Client: An arginine at the end of a helix marks the site on my target, a DUF6950 family protein from Alphaproteobacteria.

The target sequence is: MHLDDYLDAASRRPWIYGGGHDGWQGHDCTLFLANWAHSFGRGDPGVYRGSYATKEEAVAIIERARGLVPLIMTALVNVGWRGRDGDPQDGDIGVVVCDGIDVGAIRRGRRWIIADEHQLAHLPGNLFIRTVWHP

My starting nanobody is: QVQLQESGGGLVQAGGSLRLSCKASGIILSRHTNTWYRQAPGKERELVALIMGEDLTLTVDSVKGRFTISRDNVQNTVYLEMNNLKPEDTAVYYCNALSLELQRPYWGQGTQVTVSS

Structure prediction before any mutation:
């Protein structure tokens, strides 16, 4: 799937922590990333899809994984994504630091795209990068 | 040198049980994501179960309720307890440890599990 087609579709996707009972009725900040990676046809990296339903449960998963980087890295490596050593490219997934907080994002042009409860938000492309993965 | 050594495979009748072990040297498993994969002849390698952090586990739907992953941090060993085995569980089972700092997976050599009907 082309990145811009995915982002357009994702901008209309309902916000549901965990994606709902079957995990595909909506998305959240991490399922936004998982859905993009899933579009590459290598399996679903959303390993906790459908296993939680609230923000508190989602935060608990991240805390038990000991951070967002371990959680996302485990998911992406399991579907064949690899760490990138160079500058981010369109469609890469990264963990970047925004206002002291780790956020998972998709690279598009010179910006980082995240999903929040109301919309896809566009963050500056020069944020500190903890790590980046490419398909 | 990092090494992951699987053991505990073998031949078992359907309905039987096995416990696989993966003993690590050169790394500390509790500081890694630990995953069991399996690969049947002519199939792609697939995830079976994982444990990350202190106690966050996952098992895939095809083995849910039958397989349990666990880790003994004193023995530096991860286990896969497999119950109610079925012929479709026949595969080579691989232990994997993912280094968070290096973003590097380490793999064991695999252990064969054969389930006869």
């Amino acid at each position: 799937m082309h990145l811009d087609d995915y982002l357009d579709a994702a901008s209309r996707r309902p916000w549901i922590y965990g994606g709902g009972h079957d995990g595909w009725q909506g998305h959240d900040c991490t399922l936004f990333l998982a859905n993009w990676a899933h579009s590459f046809g290598r399996g679903d990296p959303g390993v906790y899809r459908g296993s939680y339903a609230t923000k508190e449960e989602a935060v608990a998963i991240i805390e038990r994984a000991r951070g967002l980087v371990p959680l996302i890295m485990t998911a992406l490596v399991n579907v064949g994504w690899r760490g990138r050593d160079g500058d981010p490219q369109d469609g890469d997934i990264g963990v970047v630091v925004c206002d002291g907080i780790d956020v998972g994002a998709i690279r598009r042009g010179r910006r980082w795209i995240i999903a929040d409860e109301h919309q896809l938000a566009h963050l500056p492309g020069n944020l500190f990068i903890r790590t980046v993965w490419h398909p | 040198q990092v090494q992951l050594q699987e053991s505990g495979g073998g031949l078992v009748q359907a309905g039987g049980s096995l416990r696989l072990s993966c003993k690590a040297s050169g790394i500390i498993l509790s500081r890694h994501t630990n995953t069991w994969y399996r690969q049947a002849p002519g199939k792609e390698r697939e995830l079976v179960a994982l444990i990350m952090g202190e106690d966050l586990t996952l098992t895939v739907d095809s083995v849910k309720g039958r397989f349990t992953i666990s880790r003994d941090n004193v023995q530096n060993t991860v286990y896969l307890e497999m119950n109610n085995l079925k012929p479709e569980d026949t595969a080579v089972y691989y232990c994997n440890a993912l280094s968070l700092e290096l973003q590097r997976p380490y793999w064991g050599q695999g252990t064969q599990v054969t389930v006869s009907s």

Consultant: That is target R64, which forms a salt bridge with binder D55 in CDR2. Numbering is sequential along each chain, not an antibody scheme. All structures and binding changes here are computed predictions, not measurements.

Client: In the first trial, what does L56T do to affinity?

Consultant: It lowers predicted affinity. Binder L56 rests against target Y48, R64 and A65, whereas the threonine variant cannot be placed reliably. A shorter, more polar side chain probably covers that patch poorly. The parent sequence, meaning the best so far, stays unchanged.

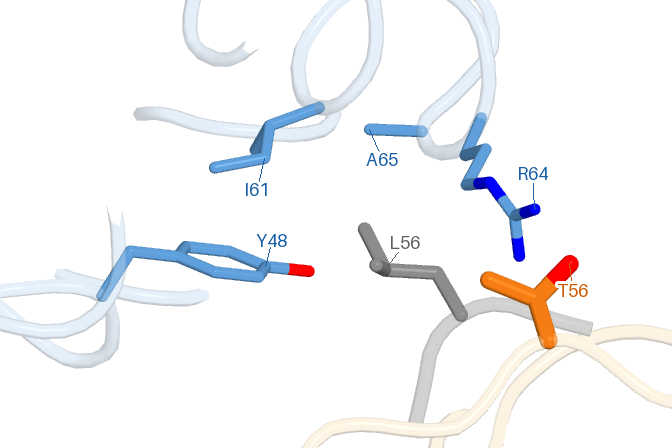
L56T beside target Y48, I61, R64 and A65, with the old side chain gray, the new one orange and target residues blue. Each close-up shows one of several predicted models, with close polar atoms joined by dashes; only those that persist from model to model count as bonds in the text.

Client: Can you tell me whether G53F+L56R improves or worsens binding?

Consultant: It worsens modelled binding, so both edits are dropped. Binder G53 only grazes target R64 and R66, and the variant has no dependable binding geometry. Added bulk at 53 or charge at 56 could be responsible; this trial cannot separate them.

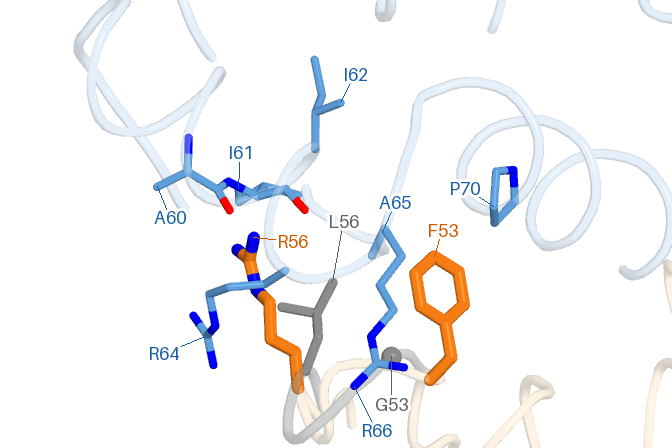
G53F+L56R laid onto the parent's pose, near target I61, R64, A65 and R66.

Client: Does the S99D variant lose affinity?

Consultant: No, it gains predicted affinity, and D99 joins the parent sequence. Serine and aspartate alike merely brush target M73 from CDR3, so the contacts don't explain the gain.

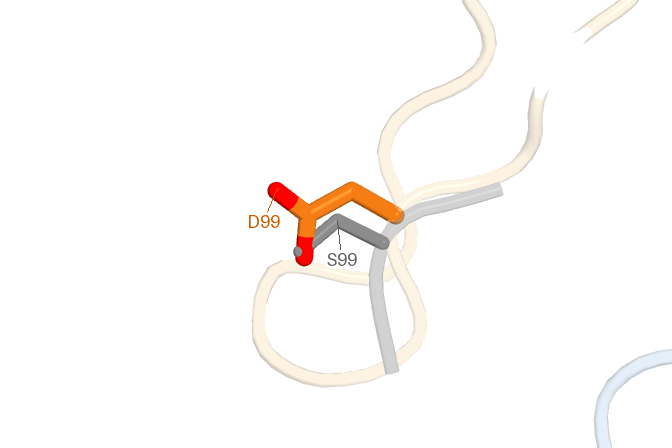
S99D, with no target residue close enough to draw.

Client: Could you help me understand how L98I affects recognition?

Consultant: Recognition is expected to suffer. Binder L98, in CDR3, lies against target T74 and V77; with isoleucine, the binder's placement is uncertain. Both are hydrophobic, but branching nearer the backbone may fit this helix less well. L98 stays.

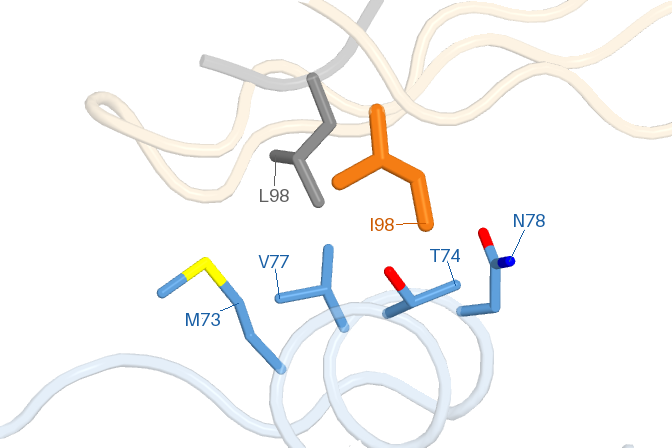
L98I beside target M73, T74, V77 and N78.

Client: How's binding affected by L100Y?

Consultant: Positively, in the prediction. This CDR3 position meets target P70 and M73 before and after the edit. An aromatic ring plausibly offers proline and methionine a broader surface to lie against. Y100 is carried forward.

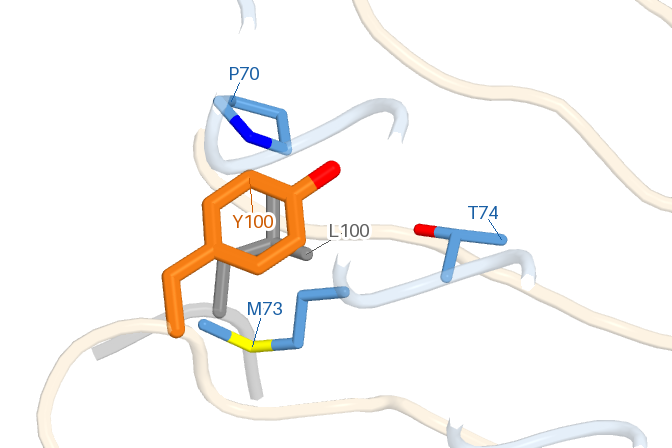
L100Y beside target P70, M73 and T74.

Client: Is D55A something I'd regret ordering?

Consultant: Probably; predicted binding gets far worse. Binder D55 makes a salt bridge and a backbone hydrogen bond with target R64, and the alanine variant yields no trustworthy complex. Losing the negative charge opposite that arginine is the likely cause, so D55 remains.

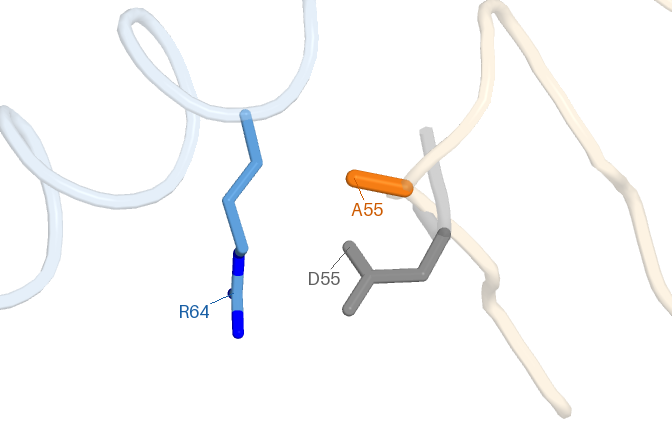
D55A beside target R64.

Client: What does P105I do to affinity?

Consultant: It raises computed affinity. Binder P105, in CDR3, has no consistent target contact, while isoleucine reaches target V77, probably extending the hydrophobic interface. Binder M52 also gains contact with target Y48, and binder L98 with target T74. I105 enters the parent sequence.

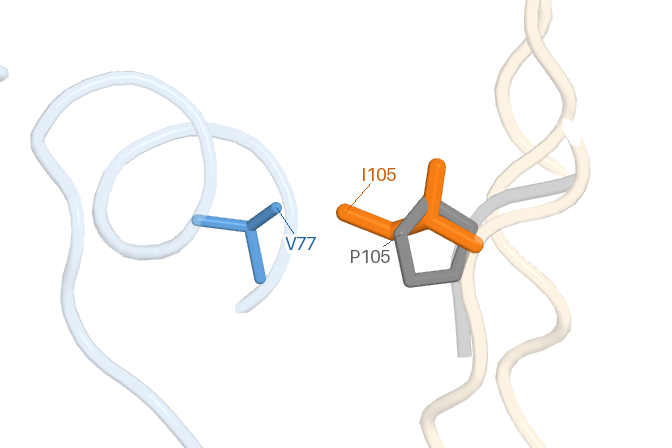
P105I beside target V77.

Client: Does E54V+L58M improve or worsen binding?

Consultant: It improves predicted binding, and both CDR2 edits are kept. Binder E54 forms a salt bridge with target R66 in the starting design, but in the current parent it only skims R64 and R66. V54 leans on R66 and makes a backbone-to-backbone hydrogen bond with R64. Binder M58 keeps the leucine's contacts with target V47 and Y48. Meanwhile, binder L56 gains target I61, and binder M52 loses target Y48. The loop may be seated better, though neither edit can take the credit alone.

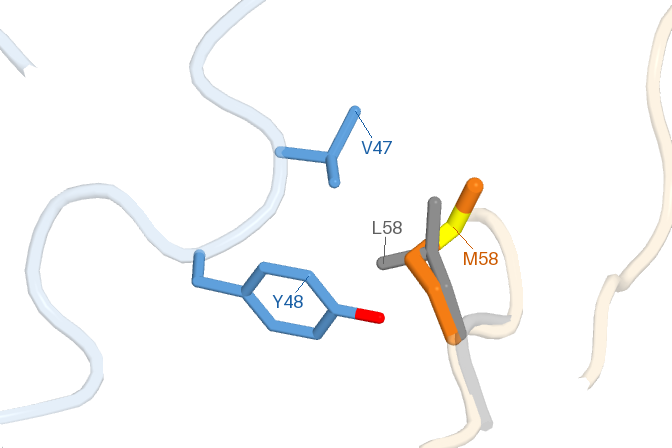
L58M beside target V47 and Y48.

Client: Does the M52W variant lose affinity?

Consultant: Yes, the predicted loss is large. Binder M52, in CDR2, nestles among target A65, P70, L71 and T74; tryptophan trades P70 for Y48. Binder L47 gains contact with target N78, and binder V54 with target R64. However, binder D55 loses its backbone hydrogen bond to R64, and binder L56 and M58 lose target I61 and Y48, respectively. The bulky ring seems to displace the loop. M52 stays.

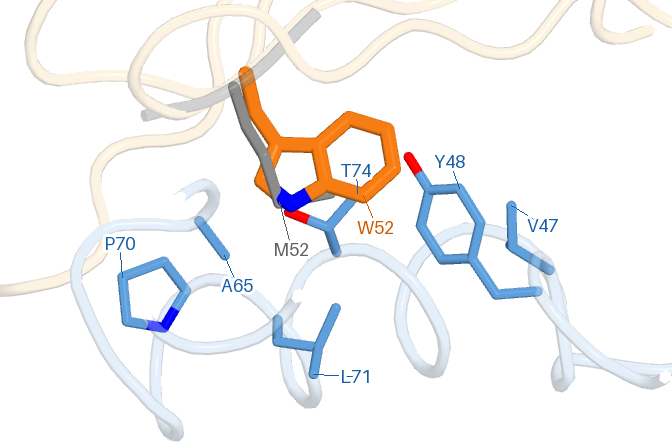
M52W among target Y48, A65, P70, L71 and T74.

Client: I wonder what L56F means for recognition.

Consultant: Modelled recognition suffers badly. Phenylalanine keeps the leucine's contacts with target Y48, I61 and R64 but loses A65. Backbone hydrogen bonds from binder S30 to target R66 and from binder T57 to target Y48 disappear, as does binder M58's contact with Y48. The ring may be too wide here, and the edit is dropped.

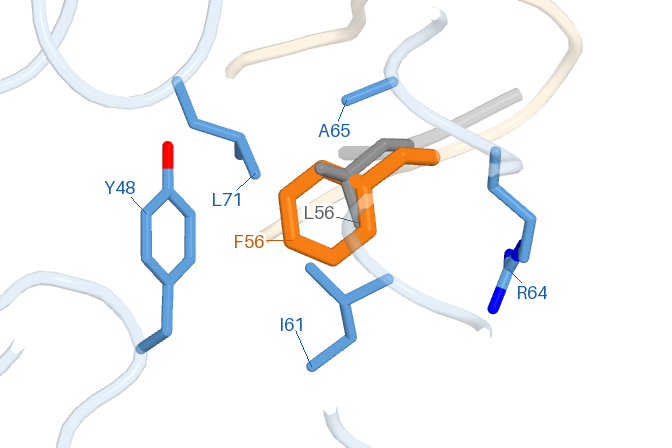
L56F among target Y48, I61, R64, A65 and L71.

Client: How's binding affected by L56R alone?

Consultant: Very negatively, by prediction. Leucine fits among target Y48, I61, R64 and A65, while the arginine variant has no reliable placement. A long, positive side chain probably suits neither that nonpolar patch nor the neighbouring R64. The parent sequence stands.

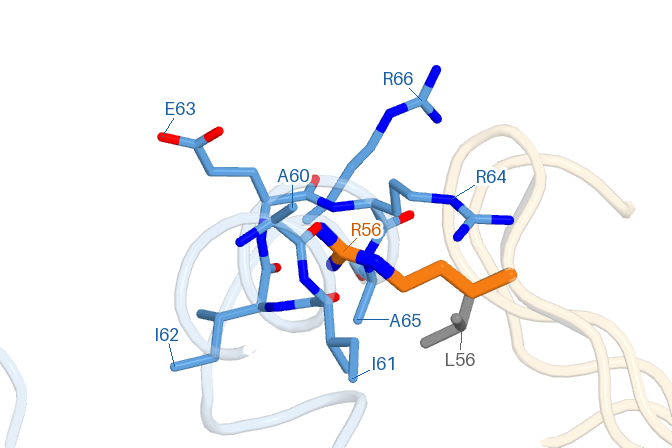
L56R laid onto the parent's pose, near target I61, E63, R64 and A65.

Client: Would I regret ordering I105V?

Consultant: Not really; predicted binding is about the same. Binder I105 now touches target V77 only lightly, as does valine. Binder S30 loses its backbone hydrogen bond to target R66, which suggests that bond matters little by itself. The parent sequence keeps I105.

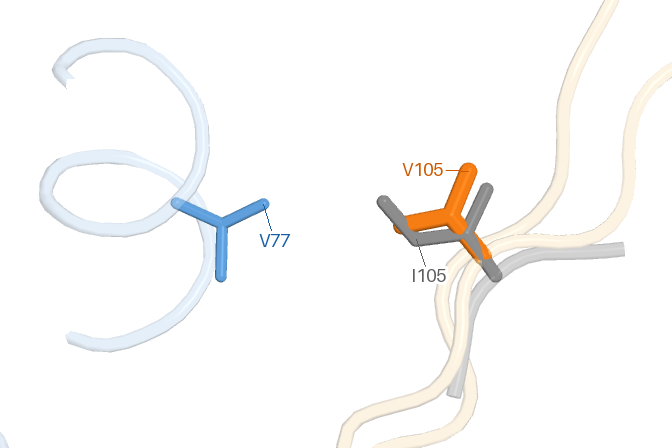
I105V beside target V77.

Client: What does G53W do to affinity?

Consultant: It sharply lowers expected affinity. Binder G53 makes only glancing contact with target R64, A65 and R66, and with tryptophan no convincing complex emerges. There may be no room for a large ring, so glycine stays.

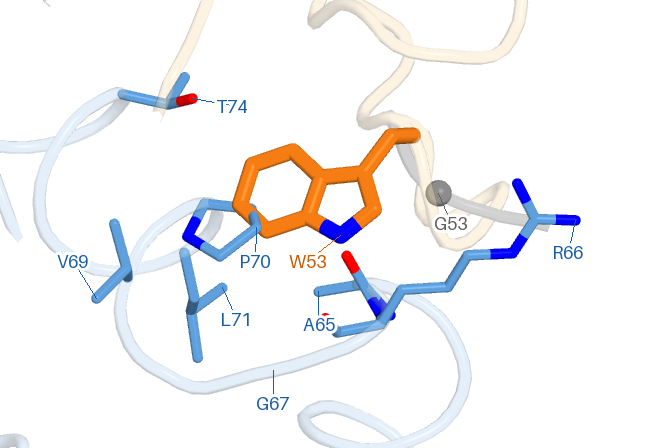
G53W laid onto the parent's pose, near target A65, R66, P70 and L71.

Client: Does the smaller G53V improve or worsen binding?

Consultant: It greatly worsens predicted binding and is dropped too. Glycine's light contacts again give way to an uncertain placement. Perhaps even a modest side chain crowds the target, or the loop needs a backbone shape that glycine adopts most easily.

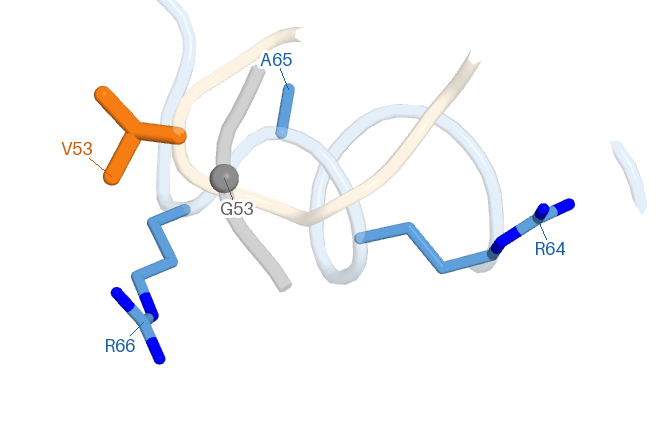
G53V laid onto the parent's pose, near target R64, A65 and R66.

Client: Does the L56W variant lose affinity?

Consultant: Yes, computed affinity falls steeply. Tryptophan retains target Y48, I61 and R64 but swaps A65 for L71. As with phenylalanine, binder S30 and T57 lose their backbone hydrogen bonds, and binder M58 loses target Y48. Excess bulk again appears to disturb the neighbours, so L56 stays.

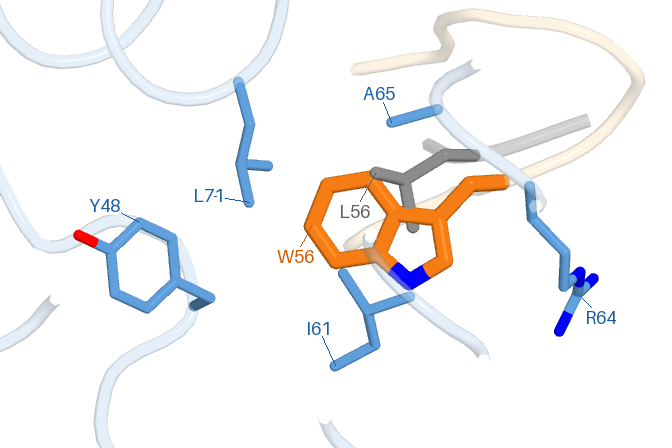
L56W among target Y48, I61, R64, A65 and L71.

Client: Which design comes out best overall?

Consultant: The one carrying E54V+L58M+S99D+L100Y+P105I. Its predicted binding is far better than the starting design's, and its interface is modelled with confidence.

Its sequence is: QVQLQESGGGLVQAGGSLRLSCKASGIILSRHTNTWYRQAPGKERELVALIMGVDLTMTVDSVKGRFTISRDNVQNTVYLEMNNLKPEDTAVYYCNALDYELQRIYWGQGTQVTVSS

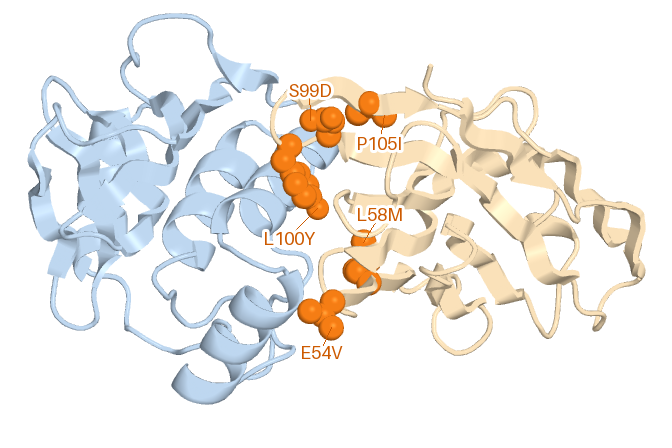
The final complex, with the target pale blue, the binder pale orange and side chains that differ from the start as orange spheres.

Client: So what does this target want from a binder?

Consultant: In CDR2, the predictions favor a close fit: flexible M52 against target A65, P70, L71 and T74, glycine at 53, acidic D55 opposite target R64, and medium-sized, aliphatic L56 between target Y48 and A65. Binder V54 and M58 are favored as a pair.

In CDR3, they favor L98 and aromatic Y100 along the target helix from P70 to V77, isoleucine or valine at 105, and D99 for unclear reasons. Hydrogen bonds also link binder T33 to target T74, binder Y37 to target N78, and binder Q103 to target G83, T131 and W133, though no trial tests those positions.

The predictions argue against tryptophan at binder position 52, added bulk at 53, alanine at 55, isoleucine at 98, and threonine, arginine or aromatic rings at 56.